The target is an ANTAR domain-containing protein from Rhodococcus sp. OK302.

Target sequence: MFPNHDPIHSSMDTTRSSGSDVVTTARGILATGRGYNQRQAFDELMDVAKRQHVSVVSAARQLIDAVQGTSDYVPTEWVELVHRVHTAP

Starting minibinder sequence: MERFIRYLLNLMDEAIENNDLFSSVLNMGGFSEELDRFEREGGELARQFIRAIKEAQRAAERSDISEEEKEEIQDNLYYAFYDFRKELQ

Folding the sequences together gives this model.
């Protein structure tokens, strides 16, 4: 019997940019859903984070969770975007 | 001075777009005197932005920094950049 993880995989579990990966994913969602370039997507993410007084990572995670349907809470700014994603043809 | 600020803002936009914030702030190492001058002469938001850059530079040079600490430093830099850029508009 050998481990479920290859030995090399354990060295890849350490991500220095896990919060950055979340922010990048959220910006991608906004870029696609709003037709934004990356600067516009960042600005909206920061607007929501600042309004809610939370970290950028937290705001990004809220968007991701809302789009995935794993959260009951959807920030006001993203209600119609999330609805479109959930009802897209 | 204004040219240096424009350079900083463009570099930050690119760093965010390319997800390489810590590498980008290390490349500012040759401008330490300009950063120091702006920190002294700038308003409160400029000072906070320069301090956030310097903190990220120190973090990028550390081999023992935790991912949680990196995320906090990155978050602070994103907020300082956003607030400073909004002041200029």

All structures and binding outcomes described here are computational predictions, not measurements.

## Variant 1: position 16

Ile16Gly, in the binder's first helix, is expected to hurt badly. Ile16 lies against target Phe42 and makes a backbone hydrogen bond to target Arg27. With glycine, no reliable complex is predicted, perhaps because it offers no side chain to cover the ring and also loosens helices. The starting design remains the baseline.

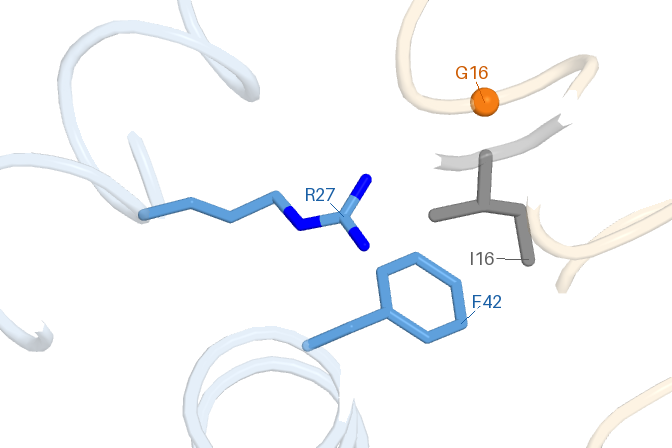
Ile16Gly beside target Arg27 and Phe42, with the old side chain gray, the new one orange and target residues blue. The close-ups each come from a single predicted structure, whose polar contacts are dashed; only those that persist from model to model count as bonds in the text.

## Variant 2: positions 74 and 75

Together, Gln74Leu and Asp75Asn in helix 4 are expected to help. Gln74 only grazes target Gly19 and Ser20, whereas leucine rests against Ser20. Asn75 keeps aspartate's contact with target Ser55 and its hydrogen bond to the Val56 backbone, and binder Tyr78 gains target Val23. Closer packing or the lost charge could be responsible. Both replacements enter the baseline.

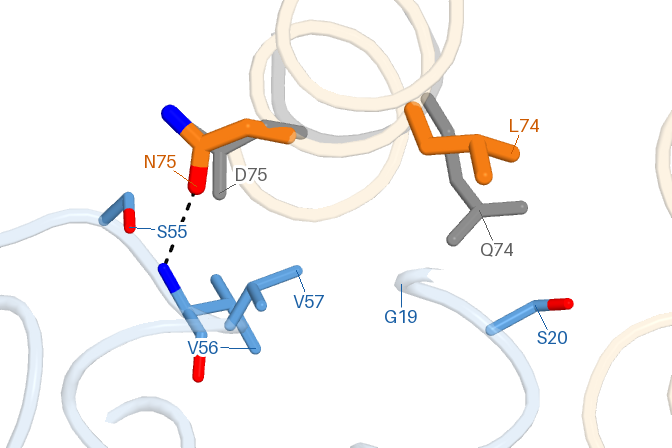
Gln74Leu and Asp75Asn with target Gly19, Ser20, Ser55, Val56 and Val57.

## Variant 3: positions 71 and 74

Glu71Pro with Leu74Ile is expected to hurt severely. The original residues touch target Gly19 and Ser20 respectively, but the variant yields no trustworthy binding arrangement. Proline may disturb helix 4, and isoleucine, branched next to the backbone, may fit differently from leucine. Their effects cannot be separated, and neither is kept.

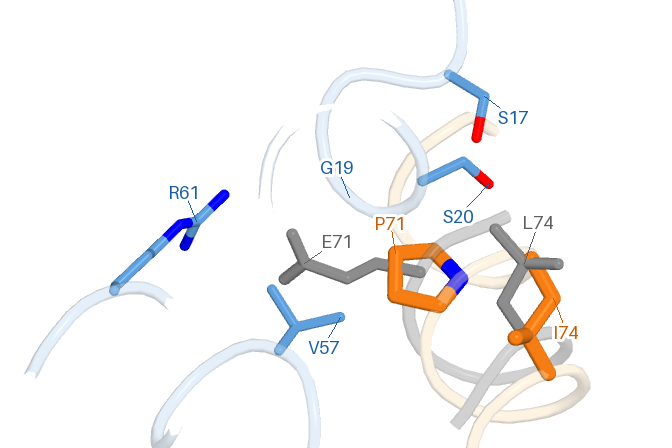
Glu71Pro and Leu74Ile near target Ser17, Gly19, Ser20, Val57 and Arg61.

## Variant 4: position 71

Glu71Val is expected to hurt greatly. The side chain trades target Gly19 for Val57. Elsewhere, binder Ile16 loses its packing against target Arg27, and binder Tyr79 loses target Val56 and a hydrogen bond to the Lys50 backbone. These distant losses suggest that the binder shifts in its site. Glu71 stays.

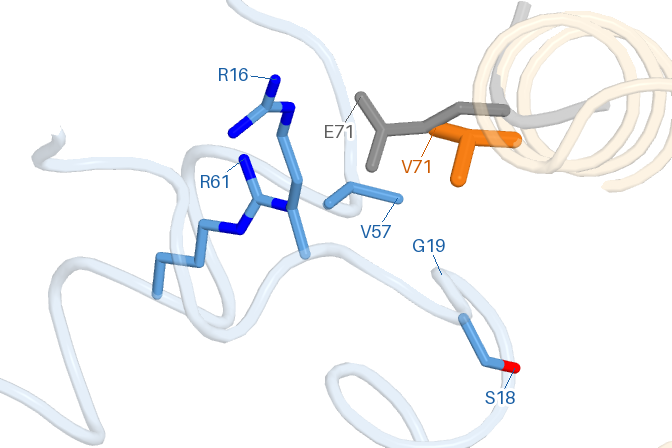
Glu71Val among target Arg16, Ser18, Gly19, Val57 and Arg61.

## Variant 5: position 71

Glu71Asp is expected to help. Where glutamate simply leans on target Gly19, aspartate forms a hydrogen bond to its backbone. Being one carbon shorter probably places the carboxylate better while preserving the charge. Asp71 joins the baseline.

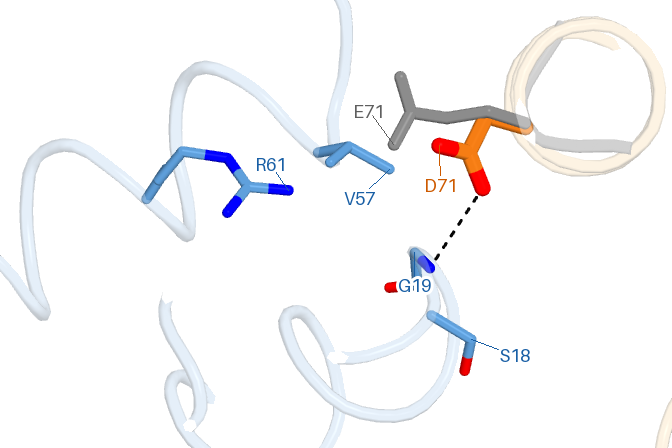
Glu71Asp among target Ser18, Gly19, Val57 and Arg61.

## Variant 6: position 74

Leu74Glu is expected to hurt substantially. Leucine's packing against target Ser20 dwindles to a faint touch. Binder Tyr78 also loses target Val23 and Met46, and binder Tyr79 loses its hydrogen bond to the target Lys50 backbone. A carboxylate prefers water, so it may seat this part of the helix less snugly. Leu74 is retained.

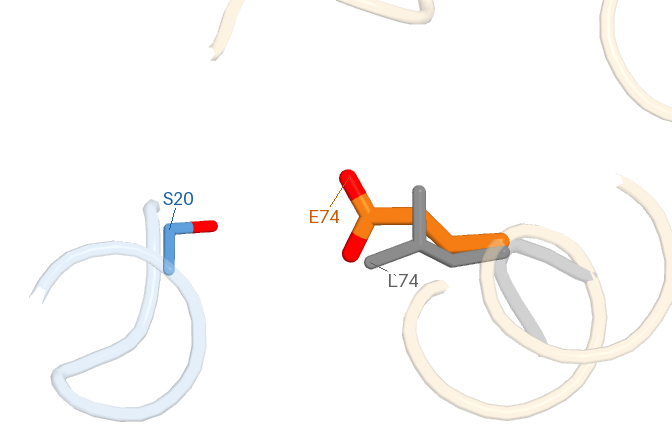
Leu74Glu beside target Ser20, with the old binder superimposed on the new pose.

## Variant 7: position 79

Tyr79Met, in helix 4, is expected to help. Methionine keeps contact with target Met46, Ala49 and Lys50, but gives up Val56 and tyrosine's hydrogen bonds to the backbone of Ala49, Lys50 and Val54. Binder Tyr78 also loses target Val56, while binder Asn75 now packs against it and binder Asp71 reaches target Val57. A slimmer, flexible side chain may let the helix settle well enough to outweigh the lost bonds. Met79 is carried forward.

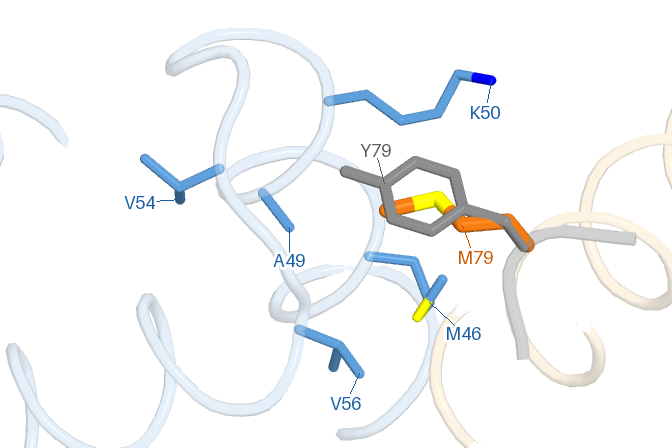
Tyr79Met with target Met46, Ala49, Lys50, Val54 and Val56.

## Variant 8: positions 16, 71 and 79

Combining Ile16Glu, Asp71Tyr and Met79Val is expected to hurt badly. No dependable complex emerges, so any explanation rests on the old contacts. Glutamate puts charge where isoleucine covers target Phe42, tyrosine removes the carboxylate bonded to target Gly19, and valine may be too short for target Met46, Ala49 and Lys50. Any of these could contribute, and the baseline stands.

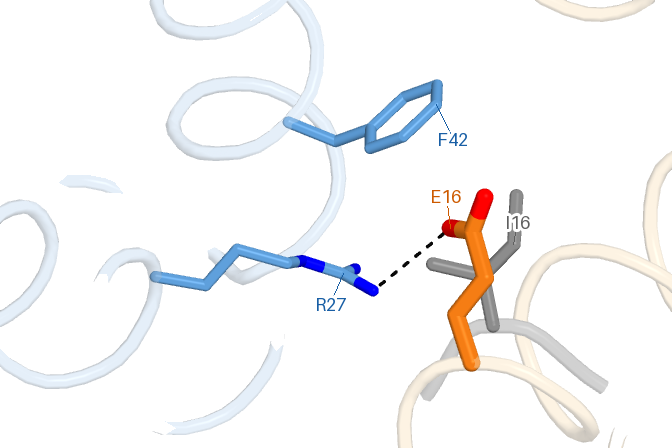
Ile16Glu beside target Arg27 and Phe42.

## Variant 9: positions 19, 81 and 82

Asn19Tyr, Phe81Ile and Tyr82Ile are together expected to hurt severely. In the baseline, the loop residue Asn19 hydrogen-bonds to target Ser20 and Asp21. On helix 4, Phe81 meets target Phe42, while Tyr82 spans target Phe42, Asp43, Met46 and Lys50 and hydrogen-bonds to Asp47. The variant has no convincing placement. Losing a small polar group and two broad rings at once may be too much, and all three replacements are dropped.

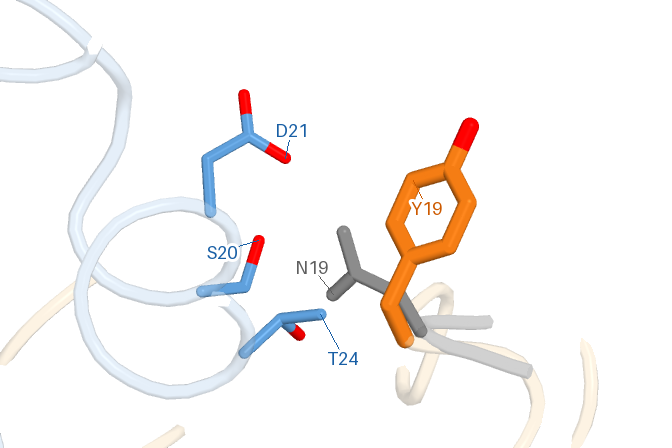
Asn19Tyr near target Ser20, Asp21 and Thr24, with the variant superimposed on the earlier design's pose.

## Variant 10: position 21

Leu21Ala is expected to make little difference. Neither side chain at this helix 2 position contacts the target consistently, which fits the neutral outcome. The baseline keeps Leu21.

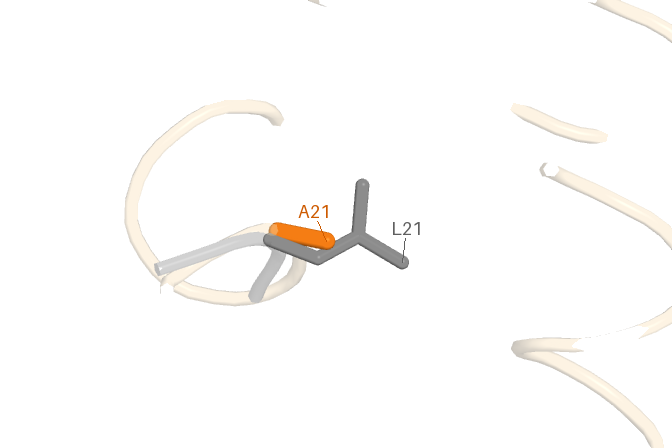
Leu21Ala, with no target residue close enough to draw.

## Variant 11: positions 19 and 21

Pairing Asn19Pro with Leu21Ala is expected to hurt. Proline cannot reproduce asparagine's hydrogen bonds to target Ser20 and Asp21, and only brushes Ser20 and Thr24. Binder Leu74 picks up target Gly19, evidently without compensating. Since Leu21Ala alone is neutral and still makes no steady contact, Asn19Pro is the likely cause. Neither is adopted.

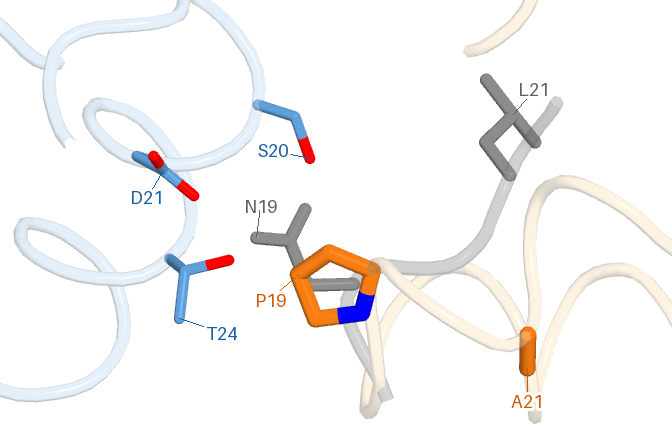
Asn19Pro and Leu21Ala, with target Ser20, Asp21 and Thr24.

## Variant 12: position 48

Gln48Leu is expected to leave binding about the same. This helix 3 position has no lasting target contact with either residue, so the added hydrophobic surface has no partner there. Gln48 remains.

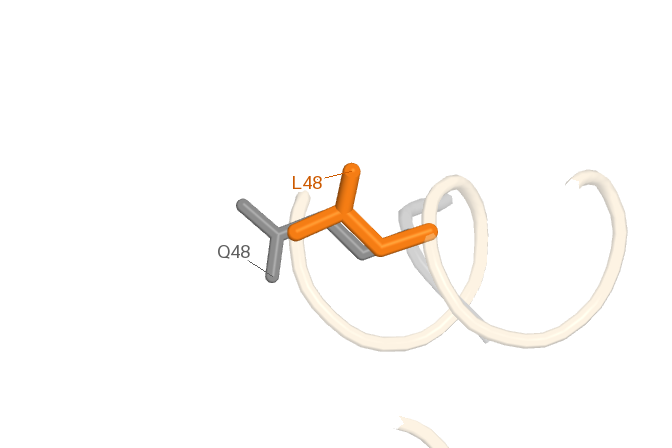
Gln48Leu, with no target residue near enough to show.

## Variant 13: positions 9, 59 and 81

As a group, Leu9Phe, Ala59Val and Phe81Tyr are expected to help. Positions 9 in helix 1 and 59 in helix 3 make no steady target contact before or after, and Tyr81 lies against target Phe42 as phenylalanine does. The contacts do not explain the gain, though better packing within the binder is possible. All three pass into the baseline.

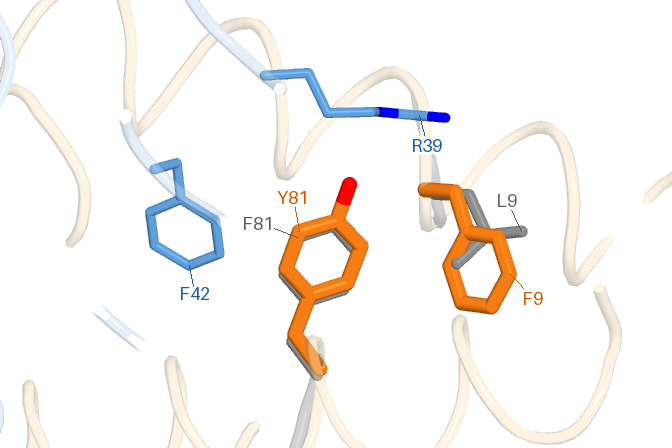
Phe81Tyr and Leu9Phe, with target Arg39 and Phe42.

## Variant 14: position 16

Ile16Thr is expected to hurt. Threonine keeps the target Phe42 contact and the backbone hydrogen bond to target Arg27, but exchanges packing against Arg27 for another hydrogen bond to it. Considered alongside glycine, this suggests that nonpolar bulk matters more here than an added polar bond. Ile16 stays.

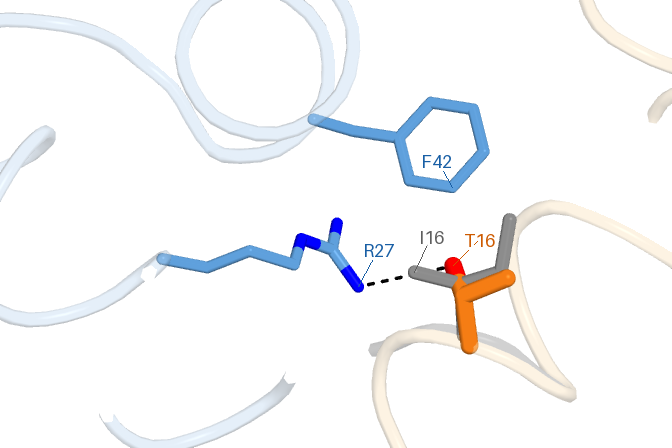
Ile16Thr beside target Arg27 and Phe42.

## Variant 15: position 83

Asp83Met, in helix 4, is expected to have little net effect. A salt bridge to target Lys50 becomes a packing contact. Binder Tyr82 gains packing with target Asp47 but loses Phe42 and Lys50, and binder Met79 loses target Ala49. The salt bridge therefore seems replaceable, but with no advantage predicted, Asp83 is kept.

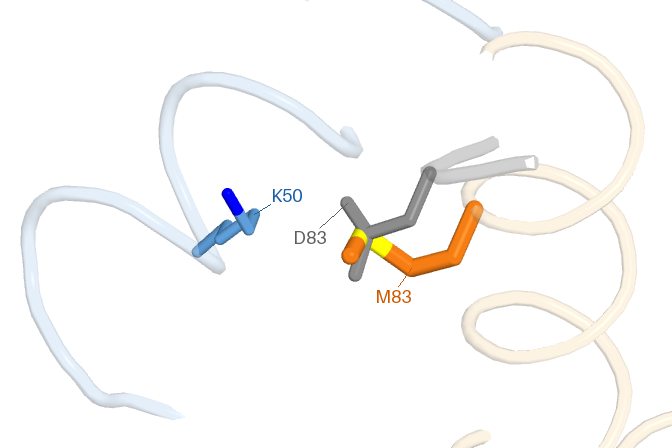
Asp83Met beside target Lys50.

## Variant 16: positions 71 and 85

Asp71Tyr with Arg85Glu is expected to hurt greatly. In the baseline, Asp71 bonds to the target Gly19 backbone and touches Val57. Arg85, on helix 4, rests against target Arg39 despite their like charges and forms a salt bridge with target Asp43. The variant gives no credible complex. Glutamate might attract Arg39 but repel Asp43, and tyrosine may crowd the Gly19 site. Neither is tested alone, and the baseline is unchanged.

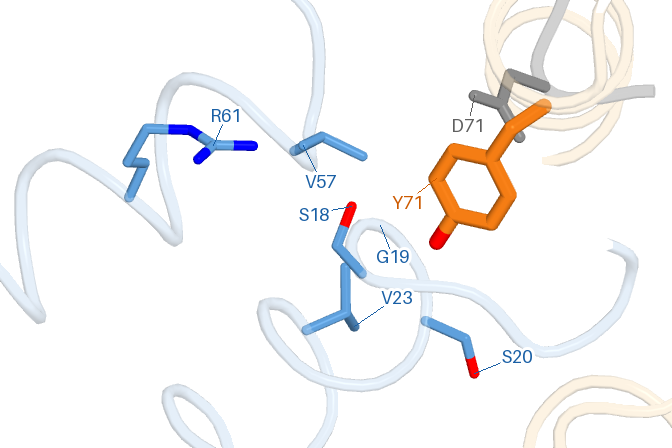
Asp71Tyr among target Ser18, Gly19, Ser20, Val23, Val57 and Arg61.

## The resulting design

The best design is variant 13, carrying Leu9Phe, Ala59Val, Glu71Asp, Gln74Leu, Asp75Asn, Tyr79Met and Phe81Tyr. It is predicted to bind far better than the starting design, with a confidently modelled interface.

Final sequence: MERFIRYLFNLMDEAIENNDLFSSVLNMGGFSEELDRFEREGGELARQFIRAIKEAQRVAERSDISEEEKDEILNNLYMAYYDFRKELQ

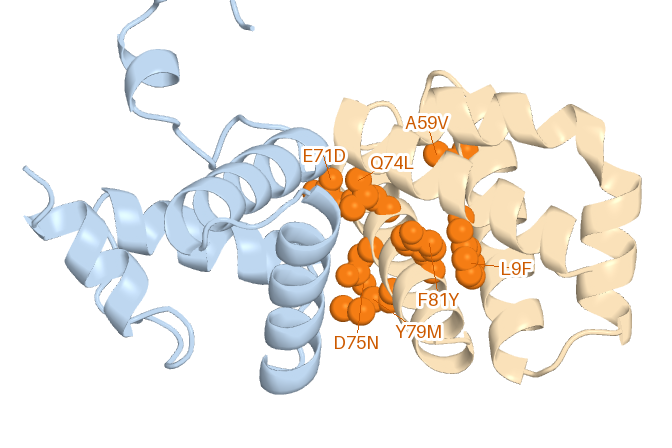
The final complex, with the target pale blue, the binder pale orange and side chains that differ from the start as orange spheres.

## What this target wants

The predictions favor nonpolar cover for target Phe42 and Met46, supplied by binder Ile16 and by Tyr78, Met79, Tyr81 and Tyr82 along helix 4. Position 16 suits a substantial hydrophobic side chain, and 79 prefers flexible methionine to tyrosine. The rings at 81 and 82 seem worth keeping, although their individual importance is untested.

Around target Gly19, Ser20 and Asp21, the predictions favor short hydrogen-bonding side chains at binder 19 and 71, with leucine at 74. Binder Asn75 bonds to the target Val56 backbone. Binder Asp13, Arg85 and Asp83 form salt bridges with target Arg39, Asp43 and Lys50 respectively, though the last appears dispensable.

The clearest things to avoid are glycine or threonine at binder 16, valine at 71, glutamate at 74 and probably proline at 19. Proline and tyrosine at 71 are also suspect, but appear only alongside other replacements.